Scientist: The target is a Halobacterial output domain-containing protein from Natronorubrum.

Target sequence: MKSHYDQQIITDGGTETFIKREPNEPVSQTIIRGIAEIEGVPECNLSPLYNSVEPELLNRLMKHSQRHQSDLSIEFTYEGWTILVRGDKEIKITDDALNCKNS

Starting binder sequence: GEAAEERRAFRKEIKRLARKIKVRVRLSPGFSGRKARRIKRVVKKARRRFRRVLRALAKPKSGSFAIERIREQARQFFRELLEAILEILEQ

Modelled complex:
């Protein structure tokens, strides 16, 4: 599971980014902003988030969860990233710990 | 033979895409009871249904459009899942 030179037994090659939501920022916008930062491109150049999740439904679900204190977290995979959405707190964007190798 | 090798590579790509399209719903410890059970059941059903669709699309007859169809099907299943969860939460 580990790469031979840039890998260690411990997490060294994993990319983990925590993106804090702005108070009124939709979750989907936070994800887009975080991915753009990681990939070093403008947001308008990103592959659409809706290839993996309908952004408006994700936003409504997390807003409803927060408003009604029906706390839940949603974890999904987008373009080699694992995105963890929880309440209205920071969004965690990580490279999969399985380290999806490109041959 | 020749076409068989391409079909195997195609199936591997479809499986790789399917692993990248997952939804995991976890509930906080304070969120329990009837709604929580319904949400867990809906998630399990959606995952099983999605796997069935992916397997059908991975058949050789599906042709070159299978990857785009997988993406569209994944979006639709995800949409249906989130809508079902929202409905439960609103009750």
């Amino acid at each position: 599971m580990k790469s031979h030179y840039d890998q260690q037994i411990i997490t060294d090659g994993g990319t983990e980014t925590f993106i804090k939501r702005e108070p009124n920022e939709p979750v989907s916008q936070t994800i887009i902003r975080g991915i753009a930062e990681i990939e070093g491109v403008p947001e308008c150049n990103l592959s659409p988030l809706y290839n993996s999740v309908e952004p408006e439904l994700l936003n409504r679900l997390m807003k409803h969860s927060q408003r009604h204190q029906s706390d839940l977290s949603i974890e999904f995979t987008y373009e080699g990233w694992t995105i963890l959405v929880r309440g209205d707190k920071e969004i965690k964007i990580t490279d999969d710990a399985l380290n999806c190798k490109n041959s | 033979g020749e076409a068989a090798e391409e079909r195997r590579a195609f199936r591997k790509e479809i499986k790789r895409l399917a692993r990248k399209i997952k939804v995991r719903v976890r509930l906080s410890p304070g969120f329990s009871g009837r709604k929580a059970r319904r949400i867990k059941r809906v998630v399990k059903k959606a995952r099983r249904r999605f796997r069935r669709v992916l397997r059908a699309l991975a058949k050789p007859k599906s042709g070159s459009f299978a990857i785009e169809r997988i993406r569209e099907q994944a979006r639709q299943f995800f949409r249906e899942l989130l809508e079902a969860i929202l409905e439960i939460l609103e009750q």

All structures and binding outcomes here are computed predictions, not measurements.

The first candidate is L89V. Binder Leu89, in helix 3, rests against target His64. What's the predicted effect on binding?

Colleague: Neutral. Valine still meets His64 and adds a backbone hydrogen bond to it, while binder Leu86 loses touch with that histidine. These may offset each other. The starting design remains the running best.

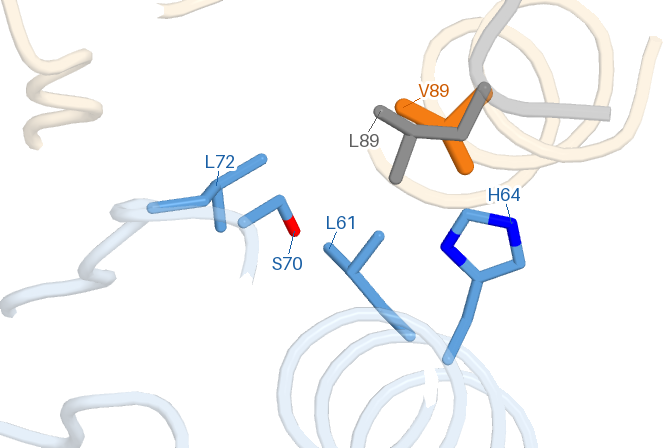
L89V near target Leu61 and His64, with the old side chain gray, the new one orange and target residues blue. Each close-up shows one of several predicted models, with close polar atoms joined by dashes; the description keeps to bonds found in a majority of the models.

Scientist: Next is V25L/R75E/E83P/E90D. Binder Val25 grazes the target's Leu72 to Ile74 strand, Arg75 contacts target Tyr50 and Asn51, Glu83 meets target Leu57, and Glu90 brushes target His64. Is this predicted to bind worse than the running best?

Colleague: Yes, far worse, with no reliable bound arrangement. Proline may disrupt helix 3, though its effect isn't isolated.

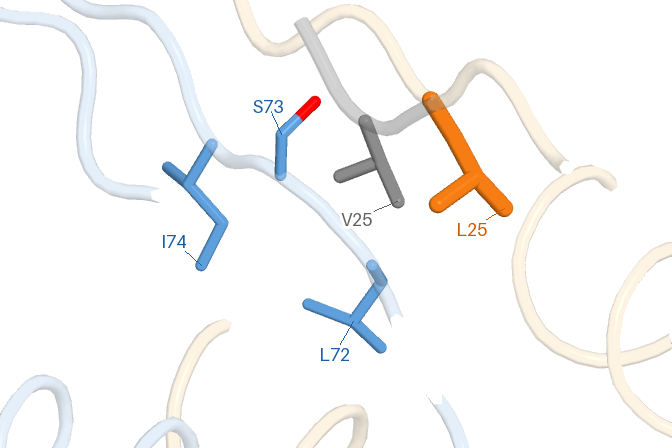
V25L laid onto the earlier pose, beside target Leu72, Ser73 and Ile74.

Scientist: Take R26Q/S28K/R79K/L82I. Binder Arg26 and Ser28 pair backbones with target Ser73 and Asp71, Arg79 forms a salt bridge with target Glu54, and Leu82 contacts target Leu57 and Leu58. Would this candidate be expected to bind less well?

Colleague: Yes, weaker binding is predicted. Both backbone bonds and the salt bridge disappear, which probably outweighs Ile82 reaching target Leu61 and Ile74.

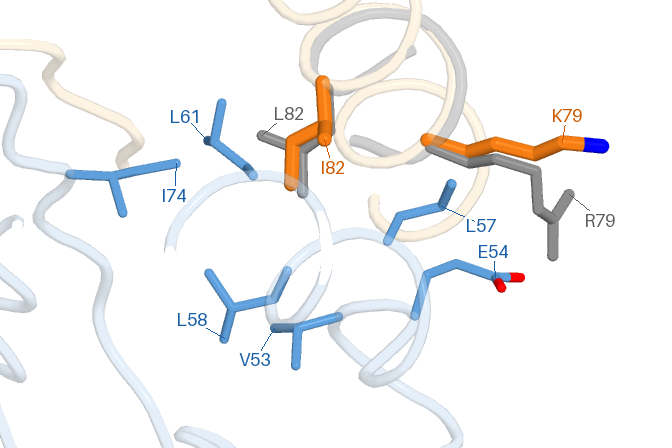
L82I/R79K with target Glu54, Leu57, Leu61 and Ile74.

Scientist: In the binder's strand, Arg24 holds target Glu75 by a backbone bond and a salt bridge, while Val25 only skims the target. How would binding shift with R24S/V25I?

Colleague: It is predicted to strengthen, making this the running best. Ser24 keeps the backbone bond without the salt bridge, Ile25 settles against target Ile74, and binder Glu90 gains a salt bridge to target Arg60. Isoleucine suits strands, and its extra carbon may improve hydrophobic packing, but neither change is tested alone.

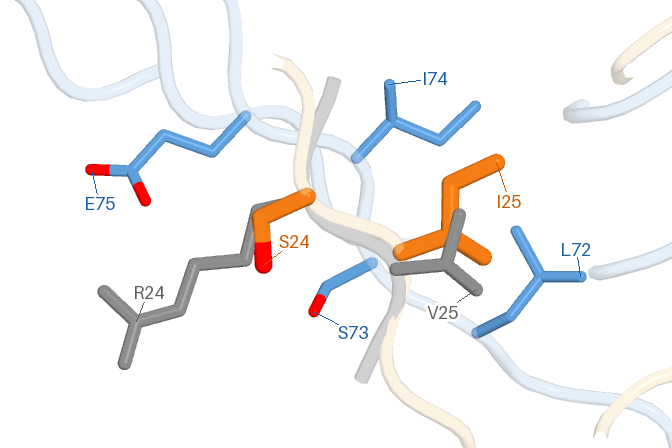
R24S/V25I opposite target Ile74 and Glu75.

Scientist: Now S24T/F31R/R79A/L82M. Binder Ser24, Phe31, Arg79 and Leu82 contact target Glu75, Ser70, Glu54 and Leu57, respectively. Is complex formation predicted to be favoured or disfavoured?

Colleague: Disfavoured. Met82 reaches more hydrophobic surface, but Arg31 and Ala79 largely let go. Thr24 pairs with target Ser73 instead, and binder Arg26 and Ser28 lose their backbone pairing, suggesting the strand slips out of register.

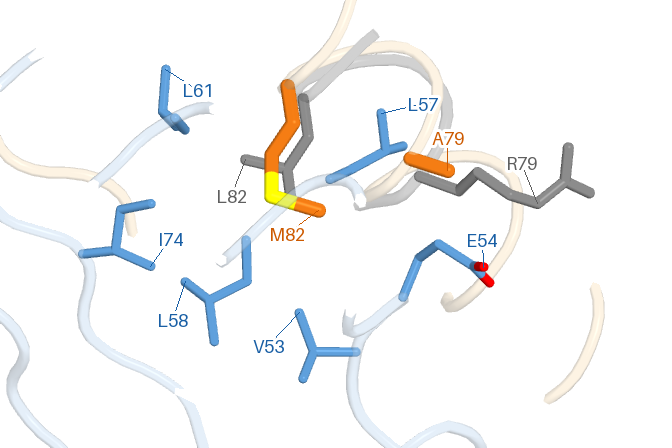
L82M/R79A with target Val53, Glu54, Leu57 and Leu61.

Scientist: Tell me if R26M/R75K/L82V/L86A compromises binding. Binder Arg26 pairs with target Ser73, Arg75 meets target Asn51, and both leucines touch target Leu57, with Leu86 also covering target Arg60 and Leu61.

Colleague: Yes, predicted binding is severely compromised, and no convincing complex emerges. Shrinking both leucines plausibly strips helix 3 of hydrophobic contact, though the other changes may contribute.

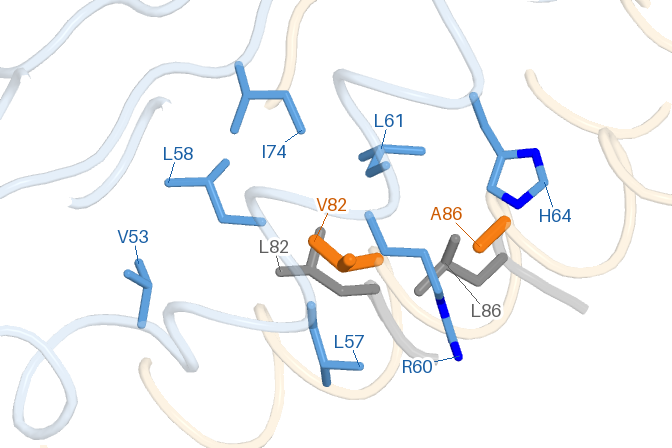
L82V/L86A facing target Leu57, Arg60 and Leu61.

Scientist: Binder Leu82 and Glu83 both lie against target Leu57. What's the predicted effect of L82Y/E83D?

Colleague: Strongly negative, leaving the binder's placement uncertain. Tyrosine may be too bulky here, and aspartate is shorter and less suited to a helix than glutamate.

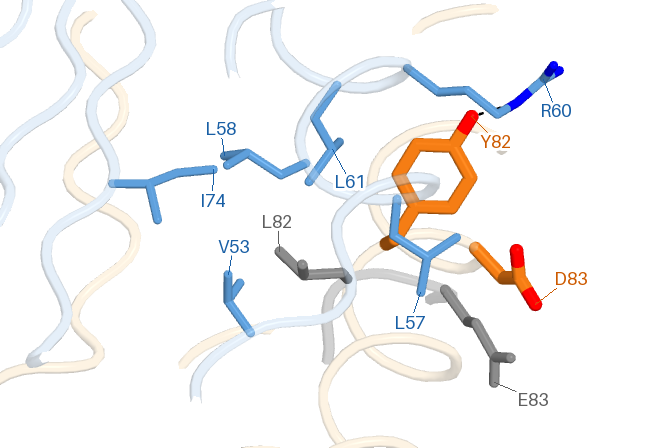
L82Y/E83D near target Leu57, Leu58 and Leu61.

Scientist: Consider S24W/R26M/F31L/L86N. Binder Ser24 and Arg26 pair with the target strand, Phe31 meets target Ser70, and Leu86 covers target Leu57, Arg60 and Leu61. Is it worse than the running best?

Colleague: Yes, predicted binding is much worse, without a dependable pose. Polar asparagine probably suits that leucine-rich patch poorly, but any of these changes could matter.

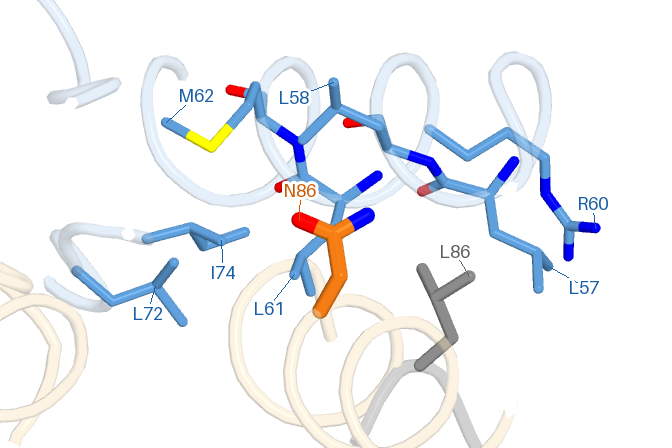
L86N laid onto the earlier pose, near target Leu57, Arg60 and Leu61.

Scientist: Binder Phe78, in helix 3, nestles against target Val53, Ile74 and Phe76. Would F78A be expected to bind less well?

Colleague: No, better binding is predicted, and it becomes the running best. Ala78 makes no lasting target contact, so the contacts don't explain the gain. Perhaps the ring crowds the interface, or alanine steadies the helix.

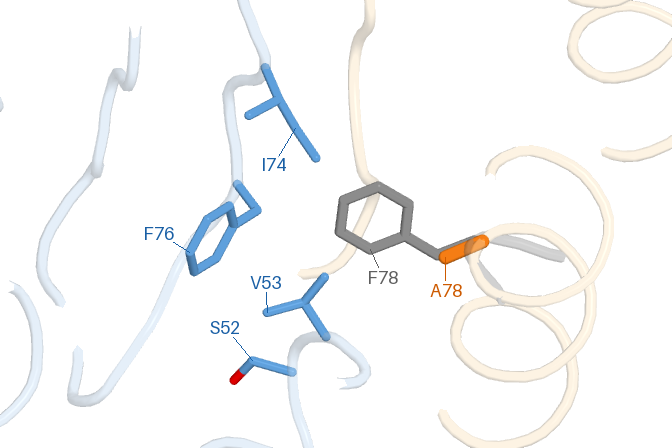
F78A beside target Val53, Ile74 and Phe76.

Scientist: Binder Leu27 brushes target Asp71 and Leu72, and Leu86 covers target Leu57, Arg60 and Leu61. How would binding shift with L27K/L86E?

Colleague: It is predicted to weaken greatly, with no trustworthy pose. Burying glutamate's charge against the target's leucines is a likely cost, though Lys27 may also hurt.

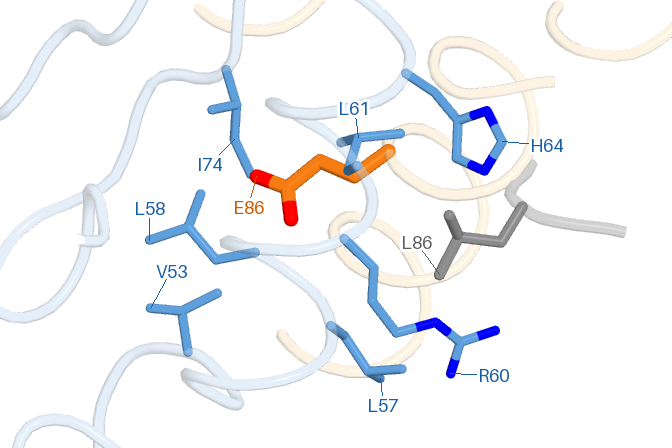
L86E laid onto the earlier pose, facing target Leu57, Arg60 and Leu61.

Scientist: Next is K12R/K20S/L57A/A66E. Binder Lys20, in helix 1, has a backbone hydrogen bond to target Thr77 and touches target Asp96. The binder's own Lys12, Leu57 and Ala66 have no consistent target contact. Is complex formation predicted to be favoured or disfavoured?

Colleague: Favoured, and all four changes join the running best. Ser20 only grazes Thr77, while binder Arg19 gains a backbone bond to it. The other three stay off the interface, and no single change can take the credit.

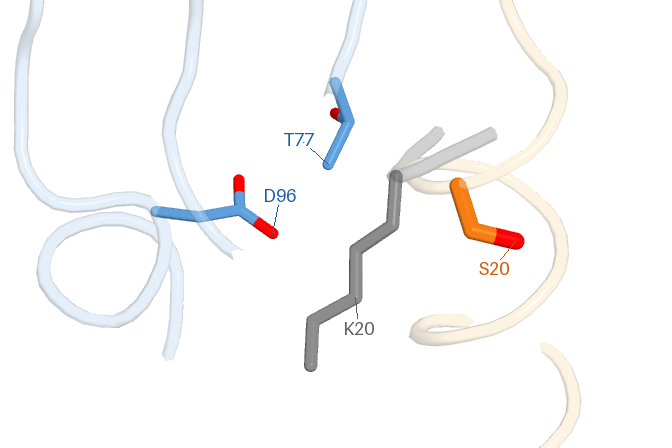
K20S with target Thr77 and Asp96.

Scientist: Tell me if L27M/R75E/R79L/E90L compromises binding. Binder Leu27 skims the target strand, Arg75 bonds to target Asn51, Arg79 touches target Leu57, and Glu90 pairs with target Arg60.

Colleague: Yes, predicted binding suffers greatly, and the pose is unresolved. Reversing the charge at position 75 is a possible cause, though that change never appears alone.

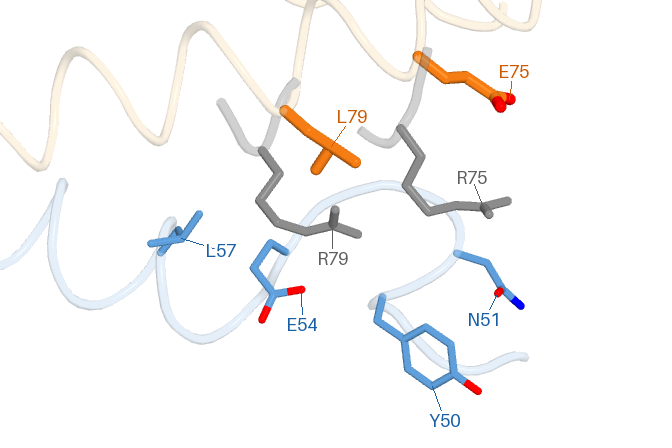
R75E/R79L near target Asn51, Glu54 and Leu57.

Scientist: Now S20G/I25E/R26L/L86Y. Binder Ser20 grazes target Thr77, Ile25 and Arg26 hold target Ile74 and Ser73, and Leu86 lies on the target helix. What's the predicted effect?

Colleague: Very negative, with no credible placement on the target. Glutamate would put a charge against hydrophobic Ile74, and tyrosine may not fit where leucine does.

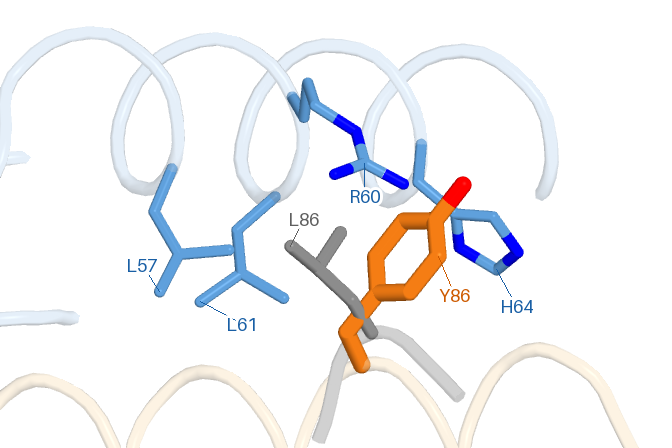
L86Y facing target Leu57, Arg60, Leu61 and His64.

Scientist: L89V returns alone, with binder Leu89 still against target His64. Is it worse than the present running best?

Colleague: Yes, predicted binding is far worse. Valine again touches and bonds to His64, but binder Val23 and Leu82 lose target Ile74. The same change is neutral in the starting design, so its effect seems to depend on how the rest of the binder sits.

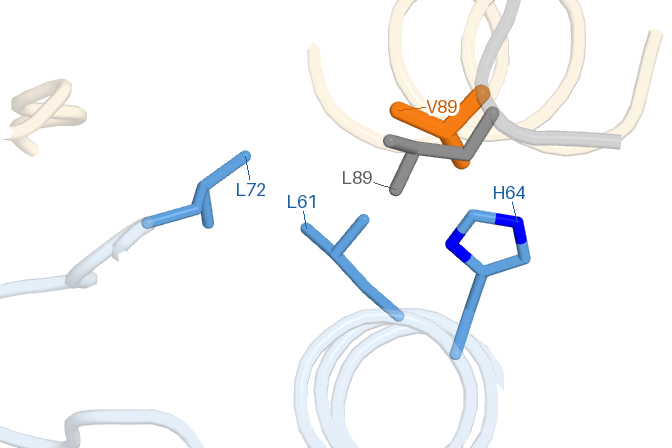
L89V beside target Leu61, His64 and Leu72.

Scientist: Binder Ile25 rests on target Ile74, and Leu89 on target His64. Would I25P/L89V be expected to bind less well?

Colleague: Yes, much weaker binding is predicted. Val89 retains His64, but binder positions 25 and 82 lose Ile74. Proline probably distorts the strand, although L89V alone already brings a large drop.

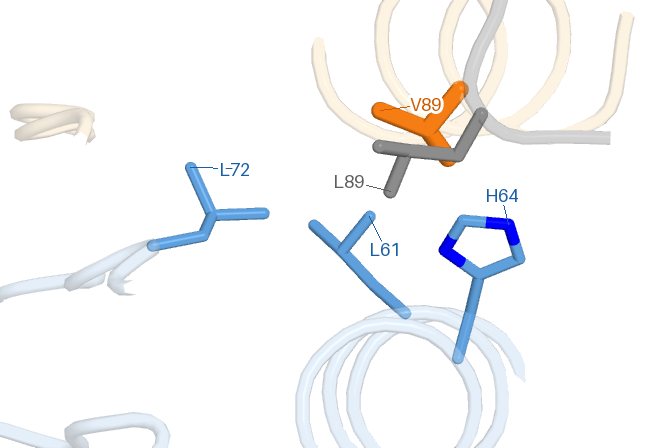
L89V with target Leu61, His64 and Leu72.

Scientist: How would binding shift with F31L/L89V? Binder Phe31, in a loop, contacts target Ser70, and Leu89 contacts target His64.

Colleague: It is predicted to weaken sharply. Leu31 hardly reaches Ser70, and the binder moves, its Lys22 replacing Ser24 as the backbone partner of target Glu75. That altered register may be costly, but with L89V present, the role of F31L is unclear.

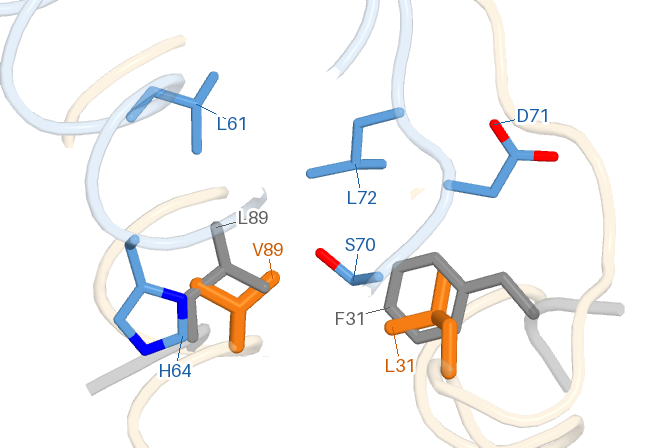
L89V/F31L near target His64, Ser70 and Leu72.

Scientist: Take V23L/S28N/R75K/E90A. Binder Val23, Ser28, Arg75 and Glu90 engage target Ile74, Asp71, Asn51 and Arg60, respectively. Is complex formation favoured or disfavoured?

Colleague: Neither; predicted binding is about equal, so the running best stands. Leu23 moves to target Phe76, and Lys75 still bonds to Asn51. Asn28 keeps the backbone pairing, bonds to target Ser73 and touches target Arg86. These may compensate for the lost Arg60 salt bridge and reduced packing on Ile74.

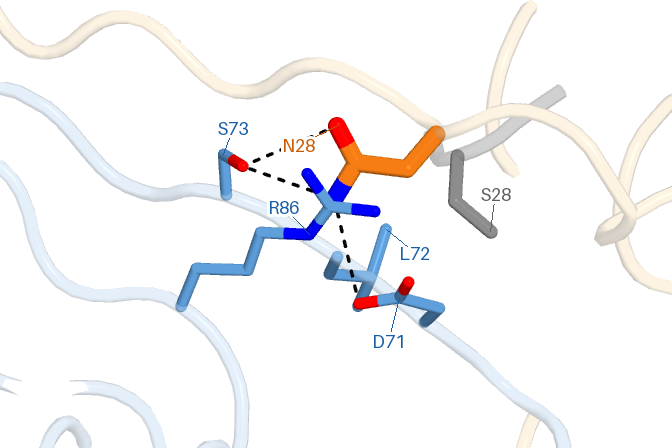
S28N among target Asp71, Ser73 and Arg86.

Scientist: Tell me if I25L/L27A/R75H/L82I compromises binding. Binder Ile25 and Leu82 share target Ile74, Leu27 brushes target Leu72, and Arg75 bonds to target Asn51.

Colleague: Yes, badly, in the prediction. The pose shifts, Leu25 and Ile82 both miss Ile74, and His75 bonds to target Tyr50. Binder Lys22 and Ser24 now pair with target Glu75 and Ser73, suggesting another unfavourable slip of the strand.

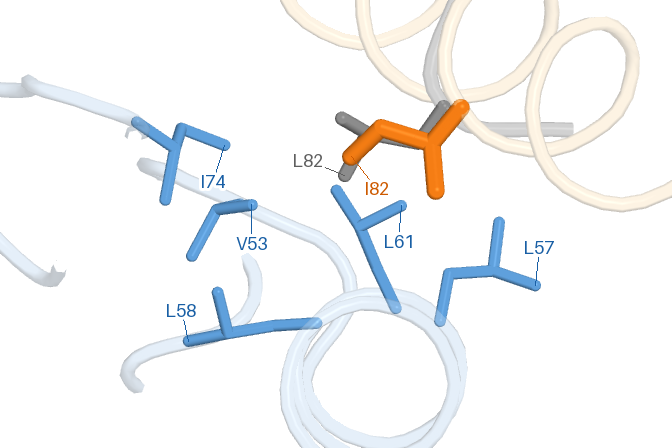
L82I near target Leu57, Leu61 and Ile74.

Scientist: Consider R19D/V23F/F31R/L89I. Binder Arg19 bonds to target Thr77 and Asp96, while Val23, Phe31 and Leu89 touch target Ile74, Ser70 and His64. What's the predicted effect?

Colleague: Strongly negative. Phe23 and Ile89 keep their partners, but Asp19 loses both bonds, Arg31 disengages, and binder Ser28 loses its bonds to target Asp71. Repulsion from Asp96 and a loosened loop could both contribute.

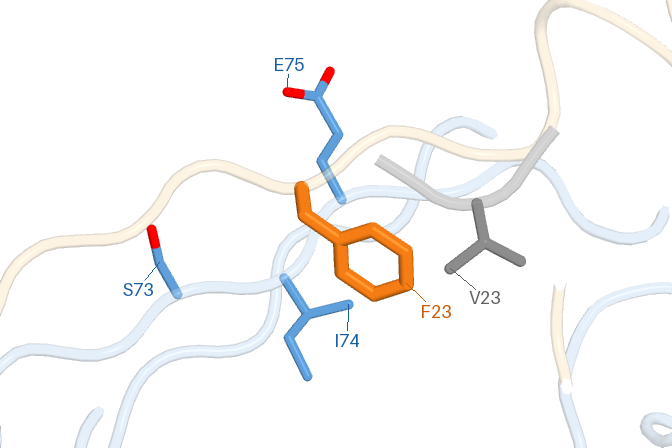
V23F near target Ile74, with the old binder laid onto the new pose.

Scientist: Which design is best overall?

Colleague: The one carrying K12R/K20S/R24S/V25I/L57A/A66E/F78A. It is predicted to bind far better than the start, with a confidently modelled interface.

Final sequence: GEAAEERRAFRREIKRLARSIKVSIRLSPGFSGRKARRIKRVVKKARRRFRRVLRAAAKPKSGSFEIERIREQARQFARELLEAILEILEQ

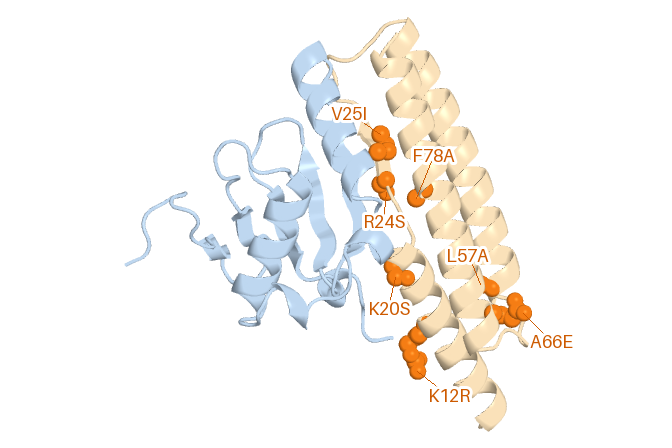
The final complex, with the target pale blue, the binder pale orange and side chains that differ from the start as orange spheres.

Scientist: What does this target want from a binder?

Colleague: The predictions favour a paired strand beside a hydrophobic helix face. Binder positions 24, 26 and 28 pair backbones with target Glu75, Ser73 and Asp71, and serine suffices at 24 and 28. Binder Val23, Ile25 and Leu82 gather aliphatic side chains around target Ile74, while leucines at 82, 86 and 89 follow the target helix from Leu57 to His64. At binder position 78, alanine is preferred to phenylalanine.

Around the edge, the favoured design sets binder Phe31 on target Ser70, and matches binder Arg19, Arg75 and Glu90 with target Asp96, Asn51 and Arg60, though that last salt bridge appears dispensable.

The predictions argue against valine at 89 in the improved binder. Less certainly, since the changes come in groups, they also discourage proline in the strand or helix 3, polar or differently sized replacements at 82 and 86, arginine at 31, acidic residues at 19, 25 or 75, and anything that shifts the strand's register.